# Shaping a nanobody against a CaMKII association domain

Our target was a calcium/calmodulin-dependent protein kinase II (CaMKII) association-domain protein.

Target sequence: MSPNNVETELIELNQKLLNGIAAGNYELYESLIDASITCFEPEAVGHLVEGHEFHKYYFDLPTSSNPVNTTMVRPHVRLLGEDAAVVCYARLTQTLDEDGAPTTAFCEETRVWQKVAGLWKNVHVHRSVN

Starting nanobody, numbered sequentially along the chain: QVQLVESGGGLVQAGGSLRLSCAASGRTSGILTMAWFRQAPGKEREFVAAVVLRVIPVYADSVKGRFTISRDNAKNTVFLQMNSLKPEDTAVYYCAAIRTIPPGGGGGSDLYWGQGTQVTVSS

The two are predicted to dock like this:
């Protein structure tokens, strides 16, 4: 498979992951991540978190039914041979607050993807906020 | 918006104790992590302690065994009990909070800072 096809596939998978997160779809999230995923999250304050169970806590929090749009701003894919890649982007999340007013959130994400048994899985994420 | 108000700073002799508190107000739903940082004159702000995900205490190595962090989740208030204080603990102590919008609600995280409270430890 050519590099452009793999890069397009990874951008599509990463967007699918972000859409699943935004929709609160834990089953989809779990299907795209490695069970031993490592994470730097702002909420964990400088500590490396291991495993997807850390994120299940977030998925169990109460949510709204407001529409959500998630965009990767200028995503970049760097292939690391045939079975690994880094995907970097700013993440823009657009939704409505409880008064129906539009809101926009930004963060920066770096995700490492690895082919595991022939399937791409997210194995690491670093998420920063300002 | 979230506002953080620190209190409990002051002047204390080496070996003494102080208890800091920080209360969050405003849009406090979703504050999963509250933390203390400190900044001594001429130095960069450094991490002291946090309650992560509402329940997990985390400490910088320099304060382990001397400081204890706790949180009242119903009041969104974090406390830092500082014992066996040393002159090198002298700093402005800042409260920080991270408000998280959960998955299904759009996601995202916002970082908020308090104005700081002075702690001075005399030799």
């Amino acid at each position: 498979m050519s590099p452009n096809n793999v890069e397009t596939e990874l951008i599509e998978l990463n967007q699918k992951l972000l859409n699943g997160i935004a929709a609160g779809n834990y089953e989809l999230y779990e299907s795209l991540i490695d069970a031993s995923i490592t994470c730097f999250e702002p909420e964990a304050v400088g500590h490396l978190v291991e495993g997807h169970e850390f994120h299940k806590y977030y998925f169990d929090l109460p949510t709204s039914s407001n529409p959500v749009n998630t965009t990767m701003v200028r995503p970049h894919v760097r292939l690391l041979g045939e079975d690994a890649a880094v995907v970097c982007y700013a993440r823009l999340t657009q939704t409505l607050d409880e008064d129906g007013a539009p809101t926009t959130a930004f963060c920066e994400e770096t995700r490492v993807w690895q082919k595991v048994a022939g399937l791409w899985k997210n194995v690491h994420v670093h998420r920063s906020v300002n | 918006q979230v506002q953080l108000v620190e209190s409990g700073g002051g002047l204390v002799q080496a070996g003494g104790s102080l208890r800091l508190s920080c209360a969050a107000s405003g849009r406090t739903s979703g504050i999963l992590t509250m933390a203390w940082f400190r900044q001594a004159p001429g130095k960069e702000r450094e991490f002291v302690a946090a309650v992560v995900l509402r329940v997990i205490p985390v400490y910088a190595d320099s304060v382990k065994g001397r400081f204890t962090i706790s949180r009242d989740n119903a009041k969104n208030t974090v406390f830092l009990q500082m014992n066996s204080l040393k002159p090198e603990d002298t700093a402005v102590y800042y409260c920080a909070a991270i408000r998280t919008i959960p998955p299904g609600g759009g996601g995202g995280s916002d970082l908020y800072w308090g104005q700081g409270t002075q702690v001075t430890v005399s030799s």

Every structure and binding effect you will meet here was predicted by computer, and none was measured at the bench.

## Around target E43

The first mutant, S109K, led to a loss of predicted affinity. In the binder's CDR3, S109 had hydrogen-bonded to target E43 and R127, whereas the lysine mutant could not be placed reliably. Lysine might seem a natural partner for glutamate, but it was probably too long here, and brought its charge near an arginine. The starting design remained our template, the best design so far.

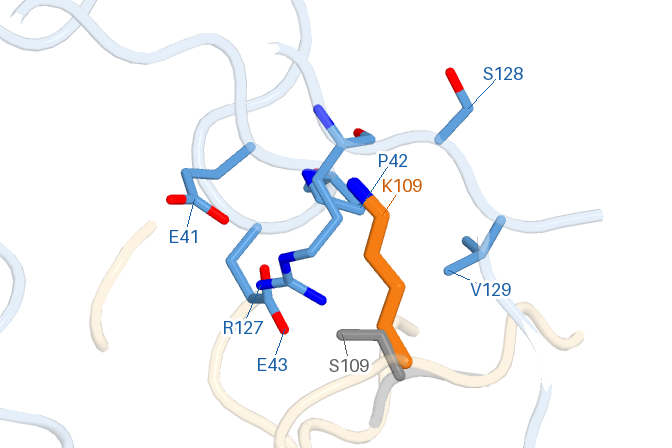
S109K with the old side chain in gray, the new one in orange, and target residues including E43 and R127 in blue. Here and below, any dashes link polar atoms that lie close in one sampled model; the text counts only contacts that most of the models share.

We checked I98R in silico, and it looked like a downgrade. The binder's I98, also in CDR3, had rested against target P42 and E43. With arginine, no trustworthy complex emerged, so a nearby acid was apparently too little to accommodate a long, charged side chain.

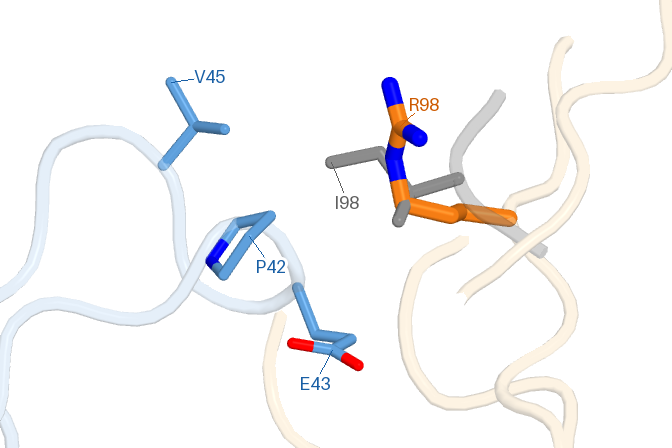
I98R beside target P42, E43 and V45.

Consider V52K. Relative to the template, it lowered the predicted affinity. This CDR2 valine had lain against target E43, A44 and V45, and lysine left the binding mode uncertain. Burying a charge in that snug contact was probably costly.

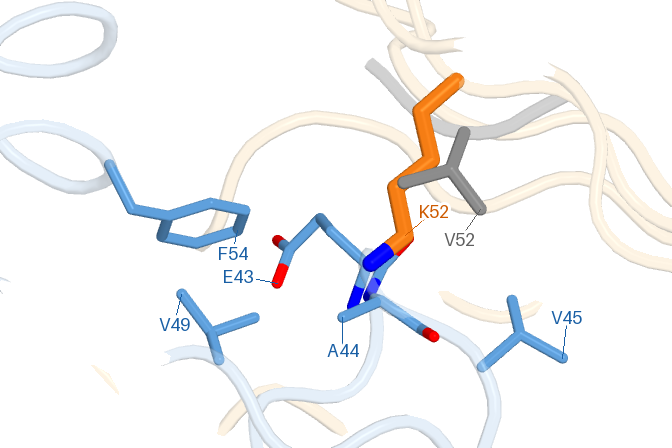
V52K among target E43, A44, V45, V49 and F54.

For I98L, the consequence was that modelled binding worsened. Isoleucine's contacts with target P42 and E43 gave way to an unresolved arrangement. Leucine is just as large and oily but branches farther from the backbone, which suggested that shape mattered here.

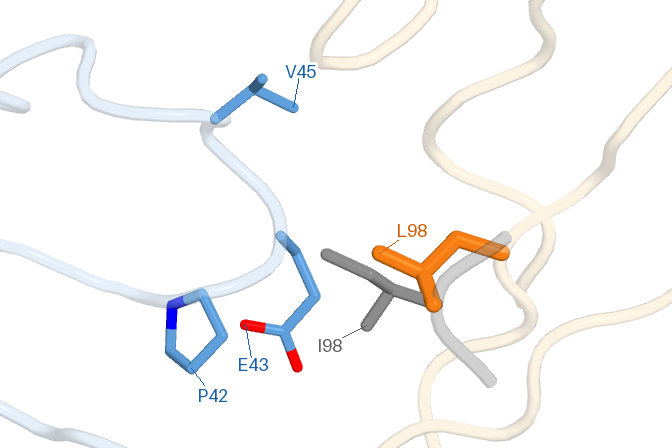
I98L with target P42, E43 and V45.

## Along the binder's CDR3

Mutant G104V, set against the template, had similar predicted affinity. The glycine had made backbone-to-backbone hydrogen bonds with target I21 and A22. The binder shifted, and valine leaned on target Y58 and L61 instead. Hydrophobic contact may have offset the lost bonds, and the change was not kept.

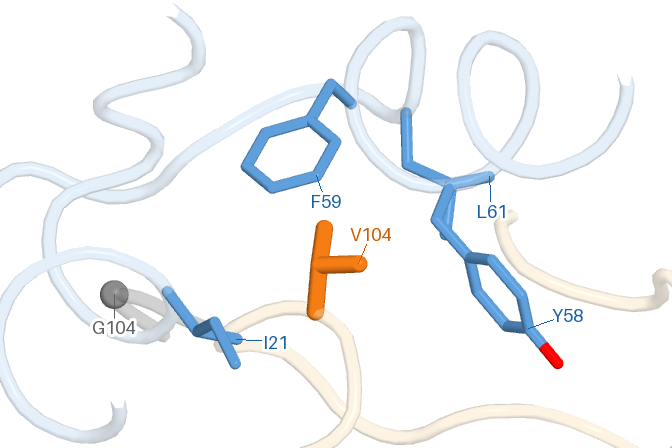
G104V near target I21, Y58, F59 and L61.

Introduced into the binder, L111V compromised the computed affinity. The leucine had only grazed target V129, yet the mutant had no dependable placement. So faint a contact did not explain the loss.

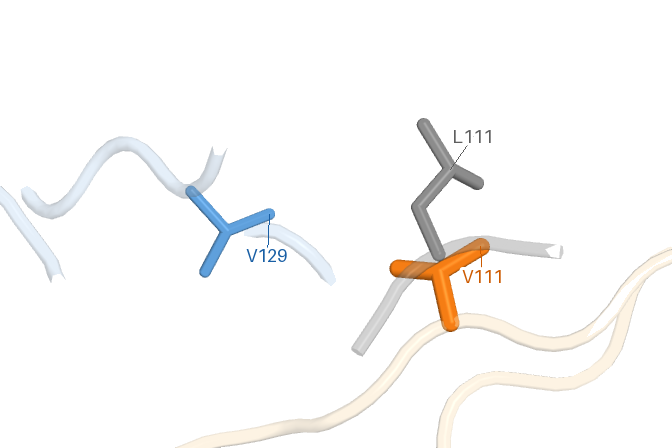
L111V next to target V129.

Mutant G105F brought a loss in predicted affinity. The glycine had sat at the fringe of target A22, T63, V68 and T95, and with phenylalanine no convincing complex formed. Perhaps the ring lacked room, or the loop needed glycine's flexibility.

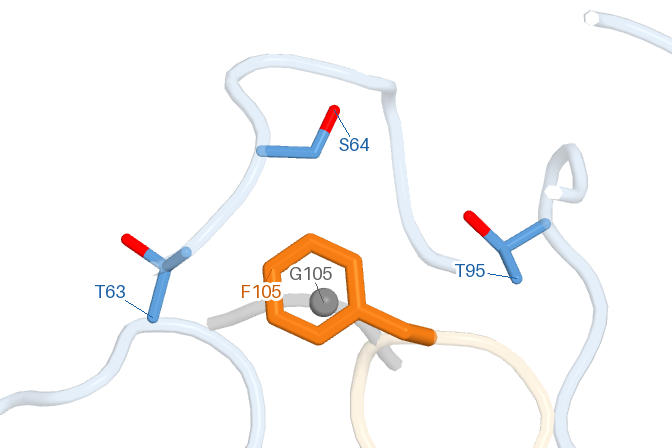
G105F with target T63, S64 and T95.

Checked in silico, I98A looked like a step down. Alanine removed most of the side chain that had met target P42 and E43, and the binder's position became uncertain. Taken with arginine and leucine, this suggested a preference for a hydrophobic residue branched close to the backbone.

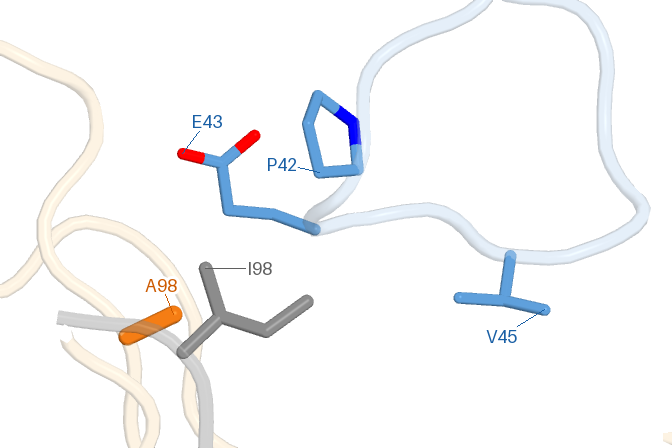
I98A facing target P42, E43 and V45.

Now take L111W, which neither raised nor lowered the predicted affinity. Where leucine had skimmed target V129, tryptophan settled against target V45. Other contacts came and went: binder R54 reached target Y57, for instance, while binder G104 lost its hydrogen bond to target I21. The trades seemed to cancel, and the template stayed as it was.

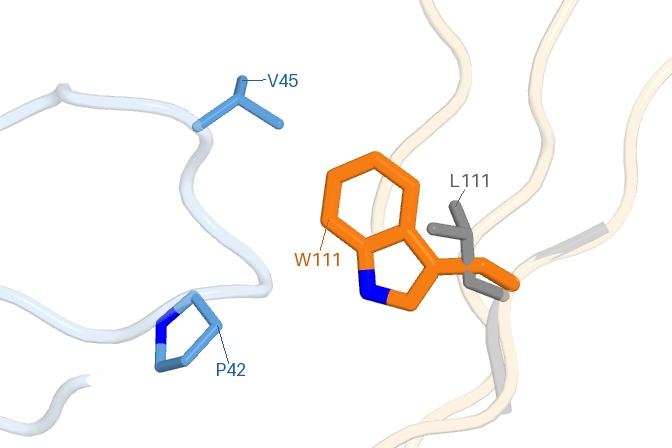
L111W alongside target P42 and V45.

## The CDR2 and CDR1 side

With V52L, the consequence was that modelled binding improved. Valine had touched target E43, A44 and V45, while leucine met A44, V45 and H47. The binder shifted, so that its framework F47 also reached target H47, although its P103 left target I21, Y58 and F59. Given the result with lysine, extra reach seemed useful at position 52 provided it was nonpolar. This mutant became the template.

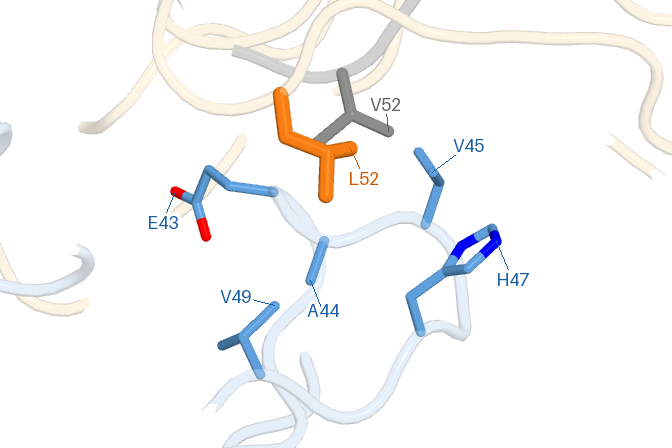
V52L among target E43, A44, V45, H47 and V49.

Introduced into that template, S29A severely compromised the expected affinity. This CDR1 serine had made no lasting contact with the target, and the mutant could not be positioned with confidence. The contacts offered no explanation, though the hydroxyl may have supported the loop itself.

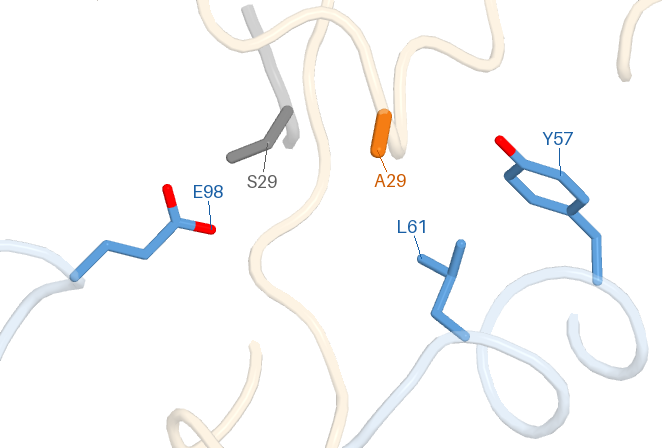
S29A with target Y57, L61 and E98.

Mutant L53Y gave a gain in predicted affinity. The CDR2 leucine had lain against target F54, Y57 and Y58. Tyrosine kept F54, contacted target E41, E43, V49 and H55, and hydrogen-bonded to E41. Binder F37 also picked up target V45. A ring tipped with a hydroxyl plausibly suited this mix of oily and acidic residues, and L53Y joined V52L in the template.

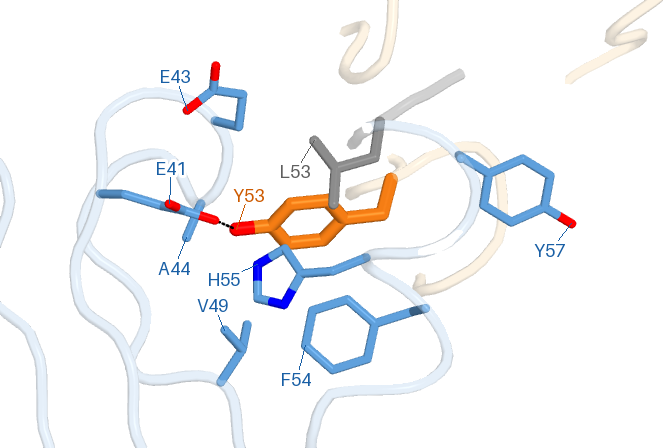
L53Y amid target E41, E43, V49, F54 and H55.

We checked T33I in silico, and it looked like a major downgrade. In CDR1, T33 had nestled against target E43 and hydrogen-bonded to its backbone. The isoleucine mutant found no reliable fit, probably because the bulkier side chain had no hydroxyl to make that bond.

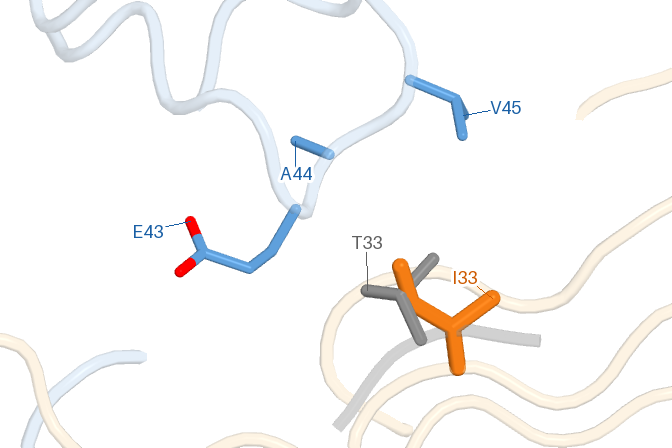
T33I beside target E43, A44 and V45.

## Across CDR3 and CDR2

Consider I98V+G107A. Relative to the template, the pair raised the predicted affinity. Binder I98 had by then been contacting only target E43, and valine reached both P42 and E43. Binder G107 had brushed target A105, while alanine rested on target T93. Meanwhile, binder F37 and L52 lost contact with target V45.

Valine preserved the early branching that arginine, leucine and alanine had lacked at position 98. Still, neither change was tried alone, so neither could take the credit. Both entered the template.

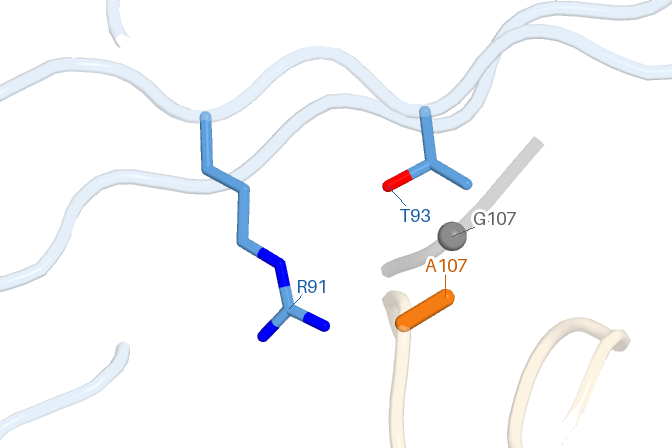
G107A near target R91 and T93.

For A50T, the consequence was that modelled binding worsened sharply. The CDR2 alanine had made only glancing contact with target V45, and threonine left the complex unresolved. That slight contact hardly explained the drop, though a larger side chain may have crowded its neighbours.

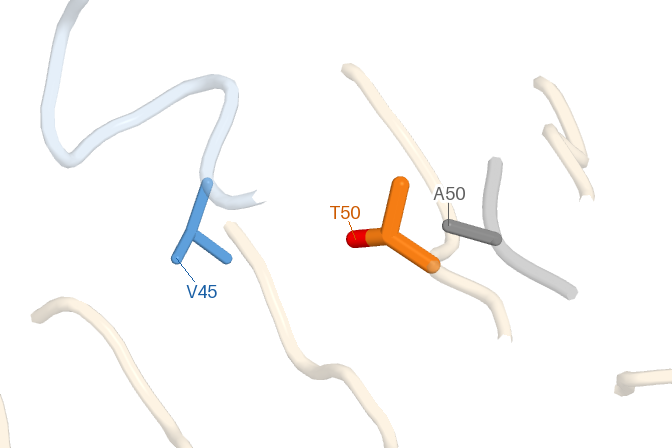
A50T next to target V45.

Mutant Y53T, set against the template, had far lower predicted affinity. The tyrosine had hydrogen-bonded to target E41 and spread across E43, V49, F54, Y57 and Y58. With threonine, no credible placement appeared. It had a hydroxyl too, but presumably lacked both tyrosine's reach and the nonpolar bulk that even leucine had supplied.

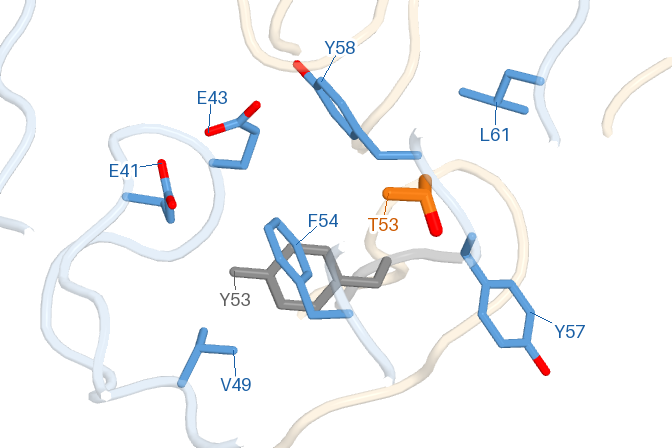
Y53T with target E41, E43, V49, F54, Y57 and Y58.

Introduced together, I56L+G104S badly compromised the computed affinity. Binder I56 had leaned on target F54, but leucine held no steady contact. Binder G104 had lightly touched target I21, G24, Y58 and T63, whereas serine grazed R91 and T93. The binder shifted, and its Y53 lost the hydrogen bond to target E41. Either change, or both, could have been responsible, and neither was kept.

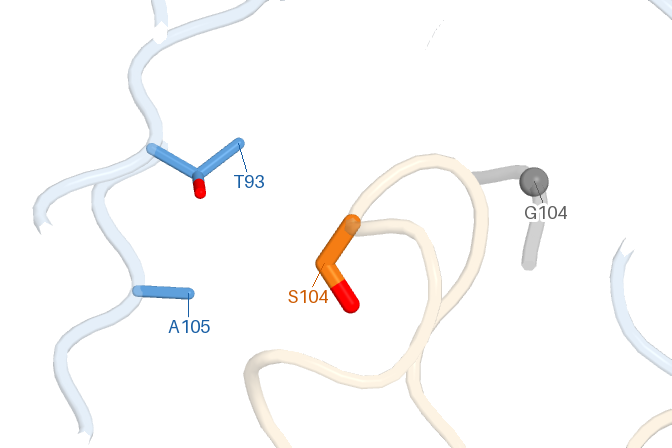
G104S near target T93 and A105.

## The whole interface

The best design overall carried V52L+L53Y+I98V+G107A. Its predicted binding was far better than the starting nanobody's, with moderate confidence in the modelled interface.

Final sequence: QVQLVESGGGLVQAGGSLRLSCAASGRTSGILTMAWFRQAPGKEREFVAAVLYRVIPVYADSVKGRFTISRDNAKNTVFLQMNSLKPEDTAVYYCAAVRTIPPGGGAGSDLYWGQGTQVTVSS

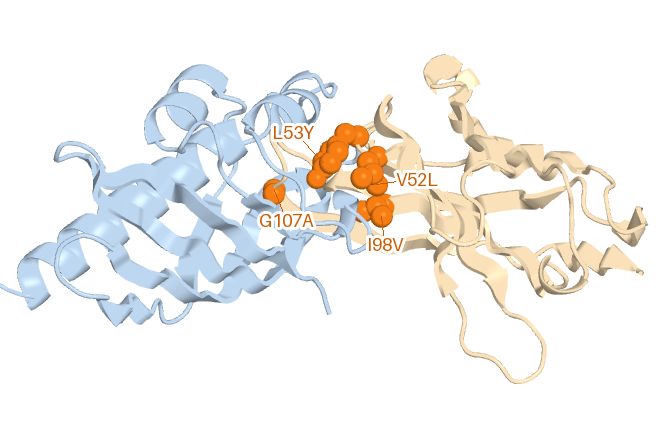
The final complex, with the target in pale blue, the binder in pale orange and the side chains of V52L+L53Y+I98V+G107A as orange spheres.

So what did this target want? The predictions favored a binder that surrounded target E43 with small hydroxyls, from T33, T100 and S109, the last also bonding to target R127. They favored leucine at binder position 52, against target A44, and tyrosine at 53, linking target E41 to the aromatic patch of F54, Y57 and Y58. Binder L32 also covered part of that patch, while binder F47 and V58 met target H47. In CDR3, the preference was for a beta-branched hydrophobic residue at 98, with valine doing best when accompanied by alanine at 107.

The predictions argued against long, positive side chains at binder positions 52, 98 and 109, however inviting target E43 looked. They also disfavored isoleucine at 33, threonine at 50 or 53, and phenylalanine at 105. And they urged care with binder S29 and L111, where modest changes cost predicted affinity even though those residues had made little or no contact with the target.